# Mutations in a minibinder against ribonuclease P protein

The target is the ribonuclease P protein component from Flavobacteriaceae.

Target sequence: MNQKFGKKDRLKSKKIIDRLFIEGKSVKSYPLKLVYVPEDNSDETGLNTAVSVPKKLVKTAVQRNRIKRLMREVFRKNKYLVINQLTSSYAFMFIYISRDEISYEQLEKSMIKVLEKFNDQHKAAEKVQ

Starting binder sequence: EEEERETESNFNDLFLIAFPSDREVRKYRRQFRRARDKKGFIRELLDIARERYGLKDLFDFDQ

Here is the predicted structure of the unmutated complex.
């Protein structure tokens, strides 16, 4: 398993990040915030996922890296809650919005809740149109 | 109103992630509230954040 971050990936990342902060909608379940935006790519249904642990809240690199790993692991285990219900591709950005450390179990509870809120919110928005 | 609320939330997220200095928060918030093009203002702040920190330090994309 090799991940490359080249020039092409940097351009895609910039566009996705810009759209998340300009057009993104969000749901929260403390200590997680999920910001999301639909992708206009029609190739296939899927998710592009990023995690962020703000330096302002979690001061040491060791702690930030631990929390990022937990967020990825917990999402990977629970992404089935959203993947089977998607009608289009999305970009996800998870933000950790706490100064405190967290256990795997506590983070998992918040992940499940935030993904359920995403399911409710994006479906309601699409139904109105 | 909901779109304006979402745009303000996105602005606040950018400050949480990329701008740790509290002294600049008041200045940029006032500029944001006055901005005719609030989304354009957020794009300007994104450019500053990328210049200061680089994308790799701000975000990790899922592998």
């Amino acid at each position: 398993m090799n991940q490359k971050f080249g020039k092409k990936d940097r351009l895609k990342s910039k566009k996705i990040i810009d759209r998340l902060f300009i057009e993104g909608k969000s749901v929260k379940s403390y200590p997680l915030k999920l910001v999301y935006v639909p992708e206009d790519n029609s190739d296939e249904t899927g998710l592009n996922t990023a995690v962020s642990v703000p330096k302002k809240l979690v001061k040491t690199a060791v702690q930030r890296n631990r929390i990022k790993r937990l967020m990825r692991e917990v999402f990977r285990k629970n992404k089935y809650l959203v993947i089977n219900q998607l009608t289009s591709s999305y970009a996800f950005m998870f933000i950790y919005i706490s100064r405190d450390e967290i256990s795997y179990e506590q983070l998992e509870k918040s992940m499940i809740k935030v993904l359920e809120k995403f399911n409710d919110q994006h479906k309601a928005a699409e139904k109105v149109q | 109103e909901e779109e304006e609320r979402e745009t303000e939330s996105n602005f606040n997220d950018l400050f949480l992630i990329a701008f740790p200095s509290d002294r600049e928060v008041r200045k940029y918030r006032r500029q944001f509230r006055r901005a005719r093009d609030k989304k354009g203002f957020i794009r300007e702040l994104l450019d500053i954040a990328r210049e200061r920190y680089g994308l790799k330090d701000l975000f990790d994309f899922d592998q």

All structures and binding changes here come from a model's predictions, not from measurements.

## L16I/L46K

L16I/L46K leaves the binder's predicted hold on the target far looser than that of the starting design, which remains the parent sequence. In the parent, binder L16 in helix 1 rests against target P54 and L57, while binder L46 in helix 3 lies against target D18 and F21. The variant cannot be placed reliably, so its contacts are unknown. A charged lysine beside the aromatic ring may be costly, but the two mutations are not separated here.

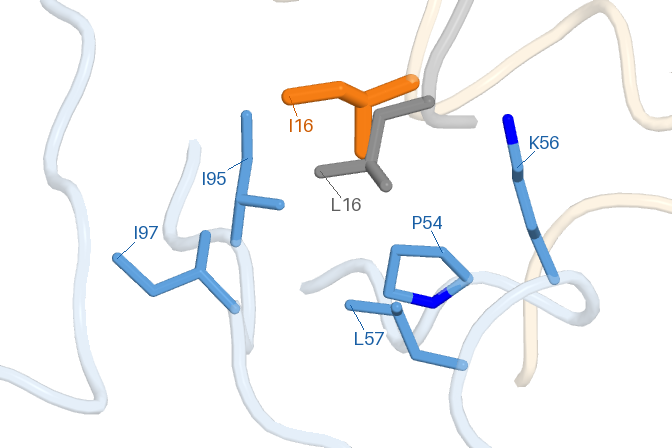
L16I, laid onto the parent's pose near target P54 and L57, with the old side chain gray, the new one orange and target residues blue. In every panel, a dashed line is a polar contact in that particular model; the discussion ignores those that don't recur across predictions.

## R43K

The predicted binding outcome for R43K, compared with the parent sequence, is a wash. Like arginine, lysine at this helix 3 position forms a salt bridge with target D18 and touches target I22, although it also approaches the like charge of target K14. The two basic side chains seem to do much the same job, and R43 stays.

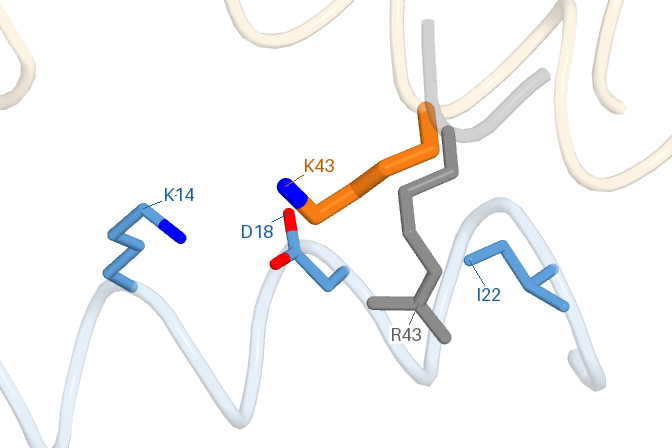
R43K beside target K14, D18 and I22.

## L16I/R50Y

Built from the parent sequence, the L16I/R50Y variant is predicted to be neither stronger nor weaker. Binder I16 keeps target P54 but trades L57 for K56, with which it forms a backbone hydrogen bond. In helix 3, tyrosine replaces the salt bridge to target D18 with a hydrogen bond, removes a positive charge beside target K14 and reaches target I17. Neither mutation is kept, but the tolerance of L16I here points to L46K as the likelier cause of the earlier loss.

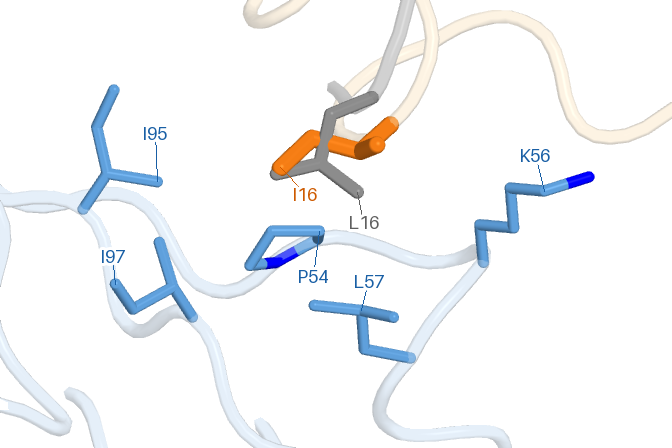
L16I near target P54, K56 and L57.

## R50Y/F61M

Predicted affinity for the target improves after R50Y/F61M. Binder Y50 again lies against target K14 and I17 and hydrogen-bonds to D18. In the binder's C-terminal loop, methionine keeps phenylalanine's contacts with target I17 and A50 and adds target I16. A flexible hydrophobic chain may follow this surface better than a rigid ring, although F61M is not tested alone. Both mutations enter the parent sequence.

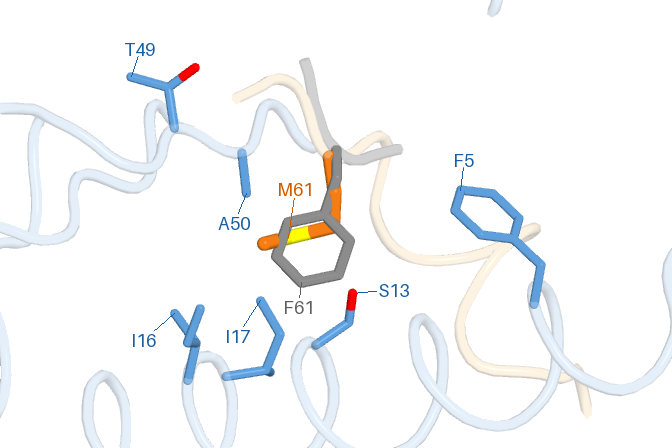
F61M among target I16, I17 and A50.

## I17L

I17L in the binder, compared with the new parent sequence, produces looser predicted binding. The helix 1 isoleucine sits against target F21, S52 and I95. Leucine retains these and adds target P54 and M93, yet neighbouring binder L16 loses its backbone hydrogen bonds to target K55 and K56. Side-chain shape appears to matter more here than touching additional residues, and isoleucine stays.

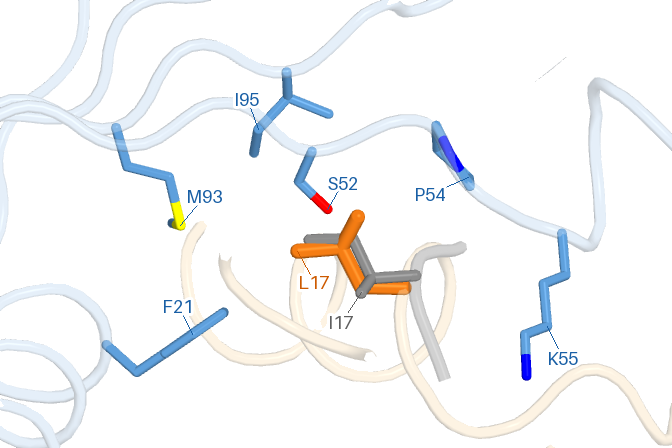
I17L among target F21, S52, P54, M93 and I95.

## L14Y/F59I

The L14Y/F59I variant seems, in the model, to bind far less strongly than the parent sequence and is set aside. Tyrosine in helix 1 still meets target F21, as leucine did. Isoleucine in the C-terminal loop keeps target I17, F21 and M93 but loses S52, and the backbone hydrogen bonds of binder L16 disappear. The larger, more polar tyrosine might fit poorly against target F21, but this pair alone cannot assign the blame.

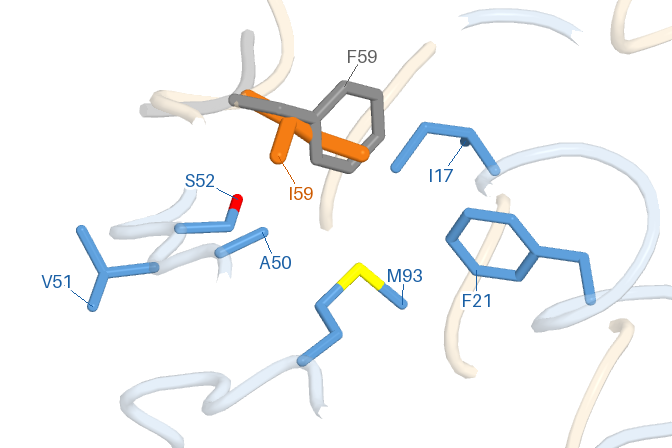
F59I near target I17, F21, S52 and M93.

## I17L/R52N

I17L/R52N leaves the modelled hold on the target looser than the parent's, so neither mutation is kept. Binder position 52, in helix 3, makes no consistent target contact with either side chain. Binder L17 again reaches target P54 and M93, this time losing S52. The resemblance to I17L alone suggests that leucine accounts for the loss.

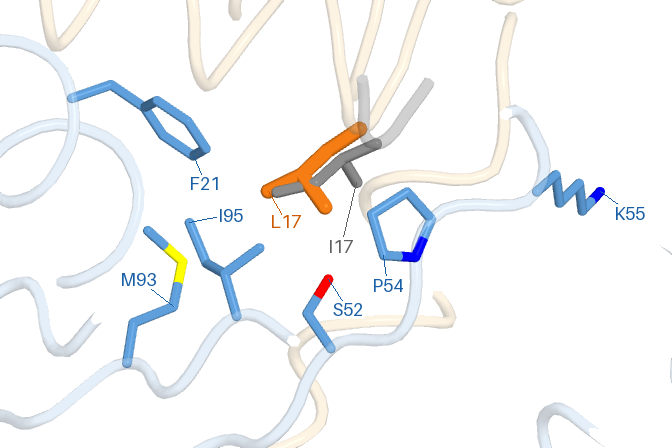
I17L beside target F21, S52, P54 and M93.

## F59I

For F59I alone, the computed binding outcome against the parent sequence is a gain. The smaller, branched side chain keeps target I17, F21 and M93 while giving up S52. Elsewhere, the backbones of binder F15 and F19 gain hydrogen bonds to target K56 as binder L16 loses its own, and binder L46 reaches target I22.

Removing the ring may let the binder settle more comfortably on this hydrophobic patch. F59I joins the parent sequence, and its result implicates L14Y in the earlier large loss.

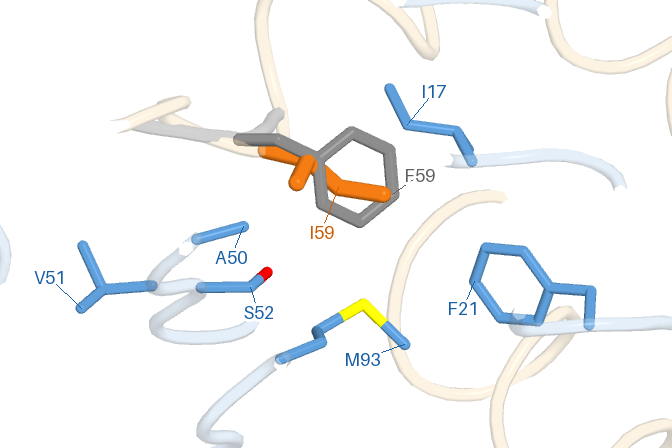
F59I among target I17, F21 and M93.

## E1D/Y50R

Made from that updated parent, the E1D/Y50R variant is the stronger predicted binder. Binder position 1 has no persistent target contact before or after. In this parent, binder Y50 touches only target K14, whereas arginine keeps that contact and restores the salt bridge to target D18. The bridge plausibly outweighs repulsion from the lysine, although E1D may contribute. Both mutations are carried forward, and the result hints that F61M drove the gain from R50Y/F61M.

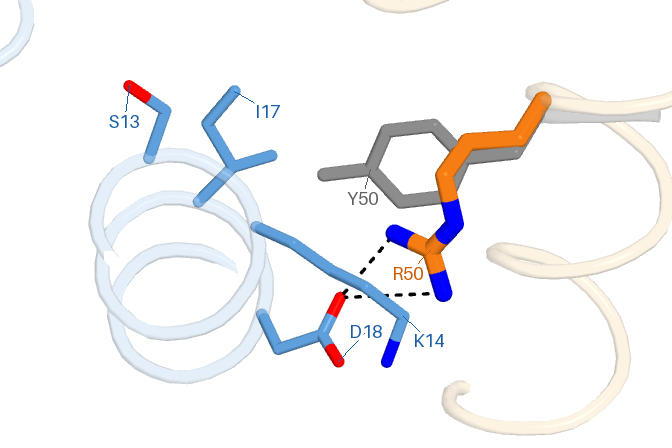
Y50R beside target K14, I17 and D18.

## D22W/I59L

After D22W/I59L, expected affinity for the target is reduced, and the parent sequence stands. Tryptophan in helix 2 lies against target K56 but cannot replace aspartate's salt bridge to it. Binder L59 keeps target M93 but shifts from F21 toward target I17 and A50. Either the missing charge pair or the altered hydrophobic fit could explain the loss.

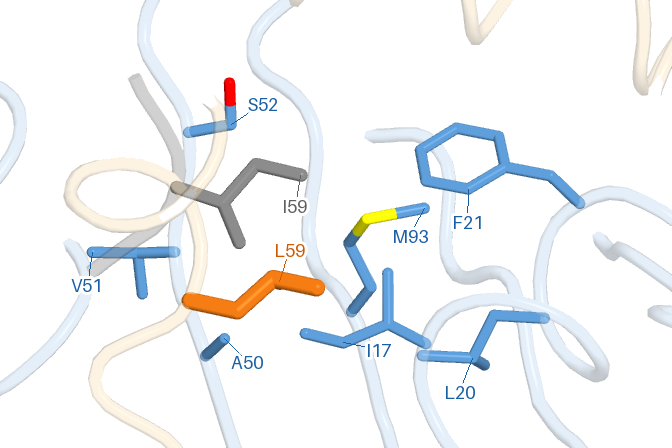
I59L near target I17, F21, A50 and M93.

## R43Y/D62L

R43Y/D62L produces predicted binding about equivalent to that of the parent sequence. Binder R43 touches only target I22 in this parent, and tyrosine adds target D18. In the C-terminal loop, leucine adds contacts with target V51 and R72 while preserving the backbone hydrogen bond to target T49. That bond needs no particular side chain, which may explain the tolerance. Neither mutation is adopted.

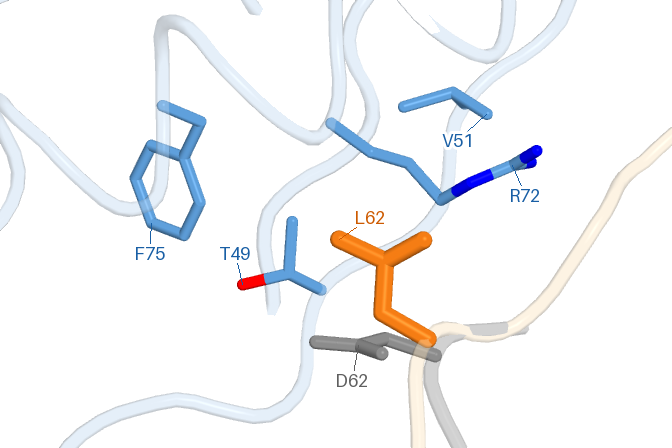
D62L beside target T49, V51 and R72.

## I17W/D60Q

The prediction suggests that I17W/D60Q binds far less strongly than the parent sequence. Binder D60 fastens the C-terminal loop through a backbone hydrogen bond to target V51 and salt bridges to target K68 and R72. Neutral glutamine loses these and only grazes the surface. Binder W17 keeps isoleucine's partners and adds target M93, but brings much more bulk. Both changes could hurt, and both are dropped.

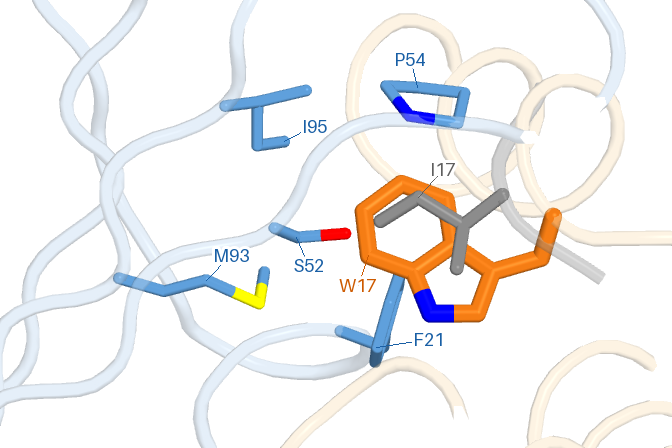
I17W among target F21, S52, M93 and I95.

## L46R

L46R leaves the binder's computed grip far looser than the parent's and is not kept. Leucine covers target D18, F21 and I22, while arginine forms a salt bridge with D18 and abandons the two hydrophobic residues. A new charge pair apparently cannot repay the lost nonpolar packing, consistent with the large loss in the variant containing L46K.

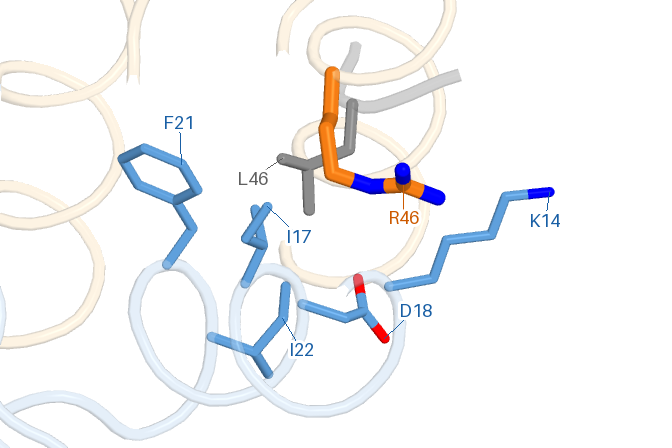
L46R near target D18, F21 and I22.

## I17H/Q63I

With the parent sequence as the comparison, the predicted outcome for I17H/Q63I is a loss. Histidine keeps target F21 and I95, adds P54 and hydrogen-bonds to target S52. The binder's terminal Q63 only brushes target F5, and isoleucine there finds no regular partner. A polar ring in a largely hydrophobic site is therefore the likelier problem. The parent is retained.

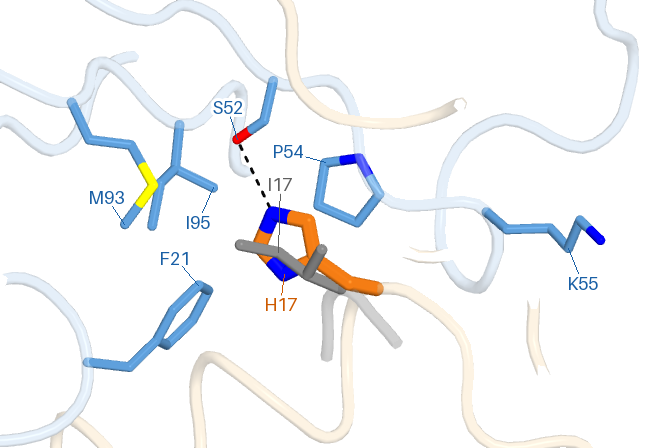
I17H among target F21, S52, P54 and I95.

## D22E

The D22E variant, built from the same parent, is expected to bind neither more nor less strongly. Glutamate preserves the salt bridge to target K56, whose flexible side chain can probably accommodate the longer acid. Binder D22 stays.

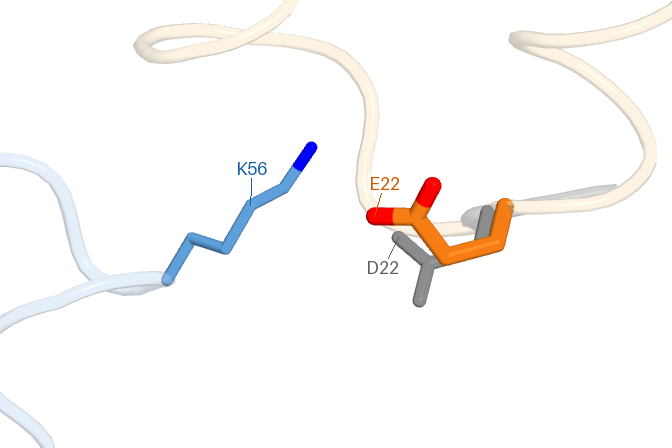
D22E beside target K56.

## L16P

Modelled affinity after L16P is sharply reduced, so leucine stays. Proline exchanges contacts with target P54 and L57 for one with K56. Earlier in helix 1, binder N10 and D13 both lose their packing against target F21. Proline lacks a backbone amide hydrogen and often distorts helices, which could explain why it fares badly where isoleucine was tolerated.

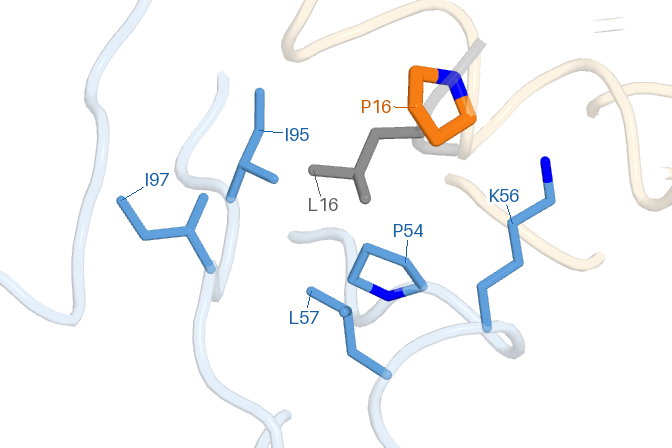
L16P near target P54, K56 and L57.

## K39I/R43E

K39I/R43E, compared with the parent sequence, produces much looser predicted binding and is discarded. Both helix 3 positions still touch target I22, while binder I42 loses target F21. These modest contact changes do not explain so large a drop. Glutamate near target D18 may be repelled, unlike the lysine and tyrosine tolerated at binder position 43, but K39I could also contribute.

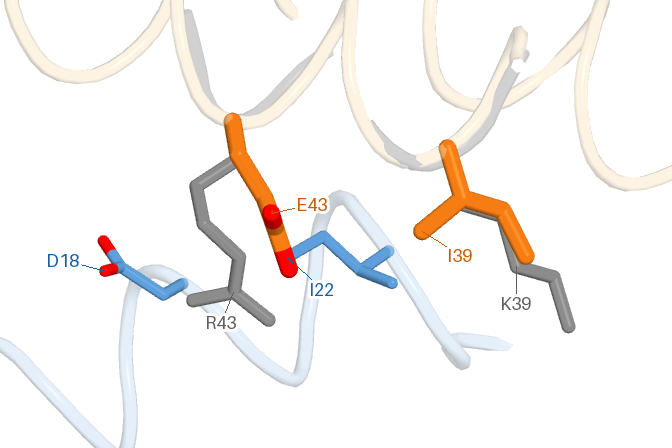
K39I and R43E beside target D18 and I22.

## L14E/K39W

It seems from the model that L14E/K39W binds far less strongly than the parent sequence, which is retained. In the parent, binder L14 meets target F21 and binder K39 meets target I22. The variant has no dependable bound arrangement to inspect. Burying a carboxylate against phenylalanine is a plausible penalty, although the bulky tryptophan cannot be cleared.

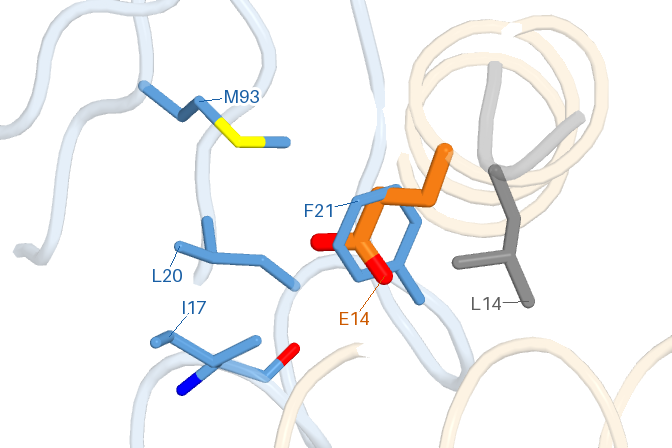
L14E, laid onto the parent's pose near target L20, F21 and M93.

## D13Y/L58Q

D13Y/L58Q leaves the predicted hold on the target looser than the parent's. In helix 1, tyrosine replaces aspartate's salt bridge to target K33 with a hydrogen bond and loses contact with target F21. In the loop, glutamine preserves both the backbone hydrogen bond to target S52 and the contact with target K55. D13Y thus looks the likelier cause, and neither mutation is kept.

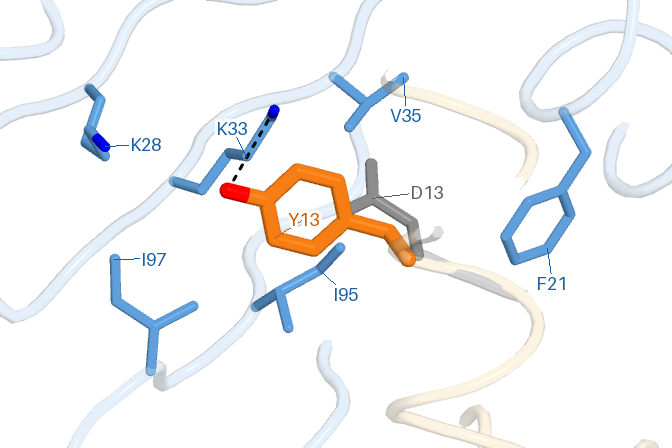
D13Y among target F21, K33 and I95.

## The design with E1D/F59I/F61M

The best design overall comes from the E1D/Y50R variant and is predicted to bind far better than the start, with a confidently modelled interface. Because position 50 returns to arginine, its net mutations are E1D/F59I/F61M.

Final binder sequence: DEEERETESNFNDLFLIAFPSDREVRKYRRQFRRARDKKGFIRELLDIARERYGLKDLIDMDQ

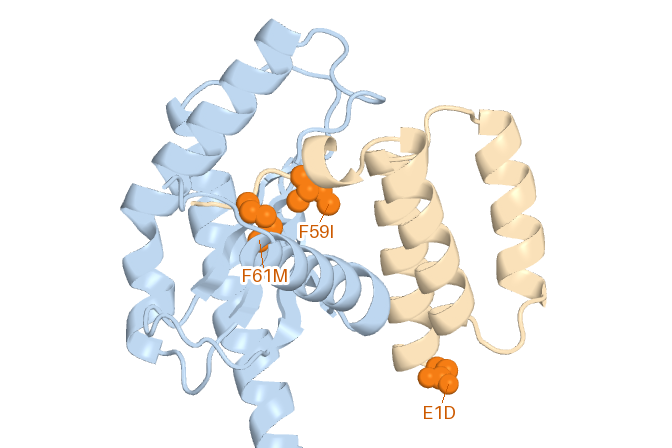
The final complex, with the target pale blue, the binder pale orange and the side chains of E1D/F59I/F61M as orange spheres.

## What this target wants from a binder

The predictions favor aliphatic side chains around target F21: leucine at binder positions 14 and 46, and isoleucine at 17 and 59. Shape matters, since even leucine at binder position 17 lowers predicted binding. Methionine at binder position 61 appears to suit target I16 and A50, while position 16 favors a helix-compatible hydrophobic residue against target P54.

Around this core, the favored designs pair charges: binder D13 with target K33, either acid at binder position 22 with target K56, binder R50 with target D18, and binder D60 with target K68 and R72. They also keep the backbone of binder positions 60 and 62 hydrogen-bonded to the target strand at V51 and T49.

The predictions argue most directly against positive charge at binder position 46 and proline at 16. With less certainty, because the mutations came in pairs, they disfavor polar or bulky replacements at binder positions 14 and 17, an acid at 43, and removal of the acids at 13, 22 and 60.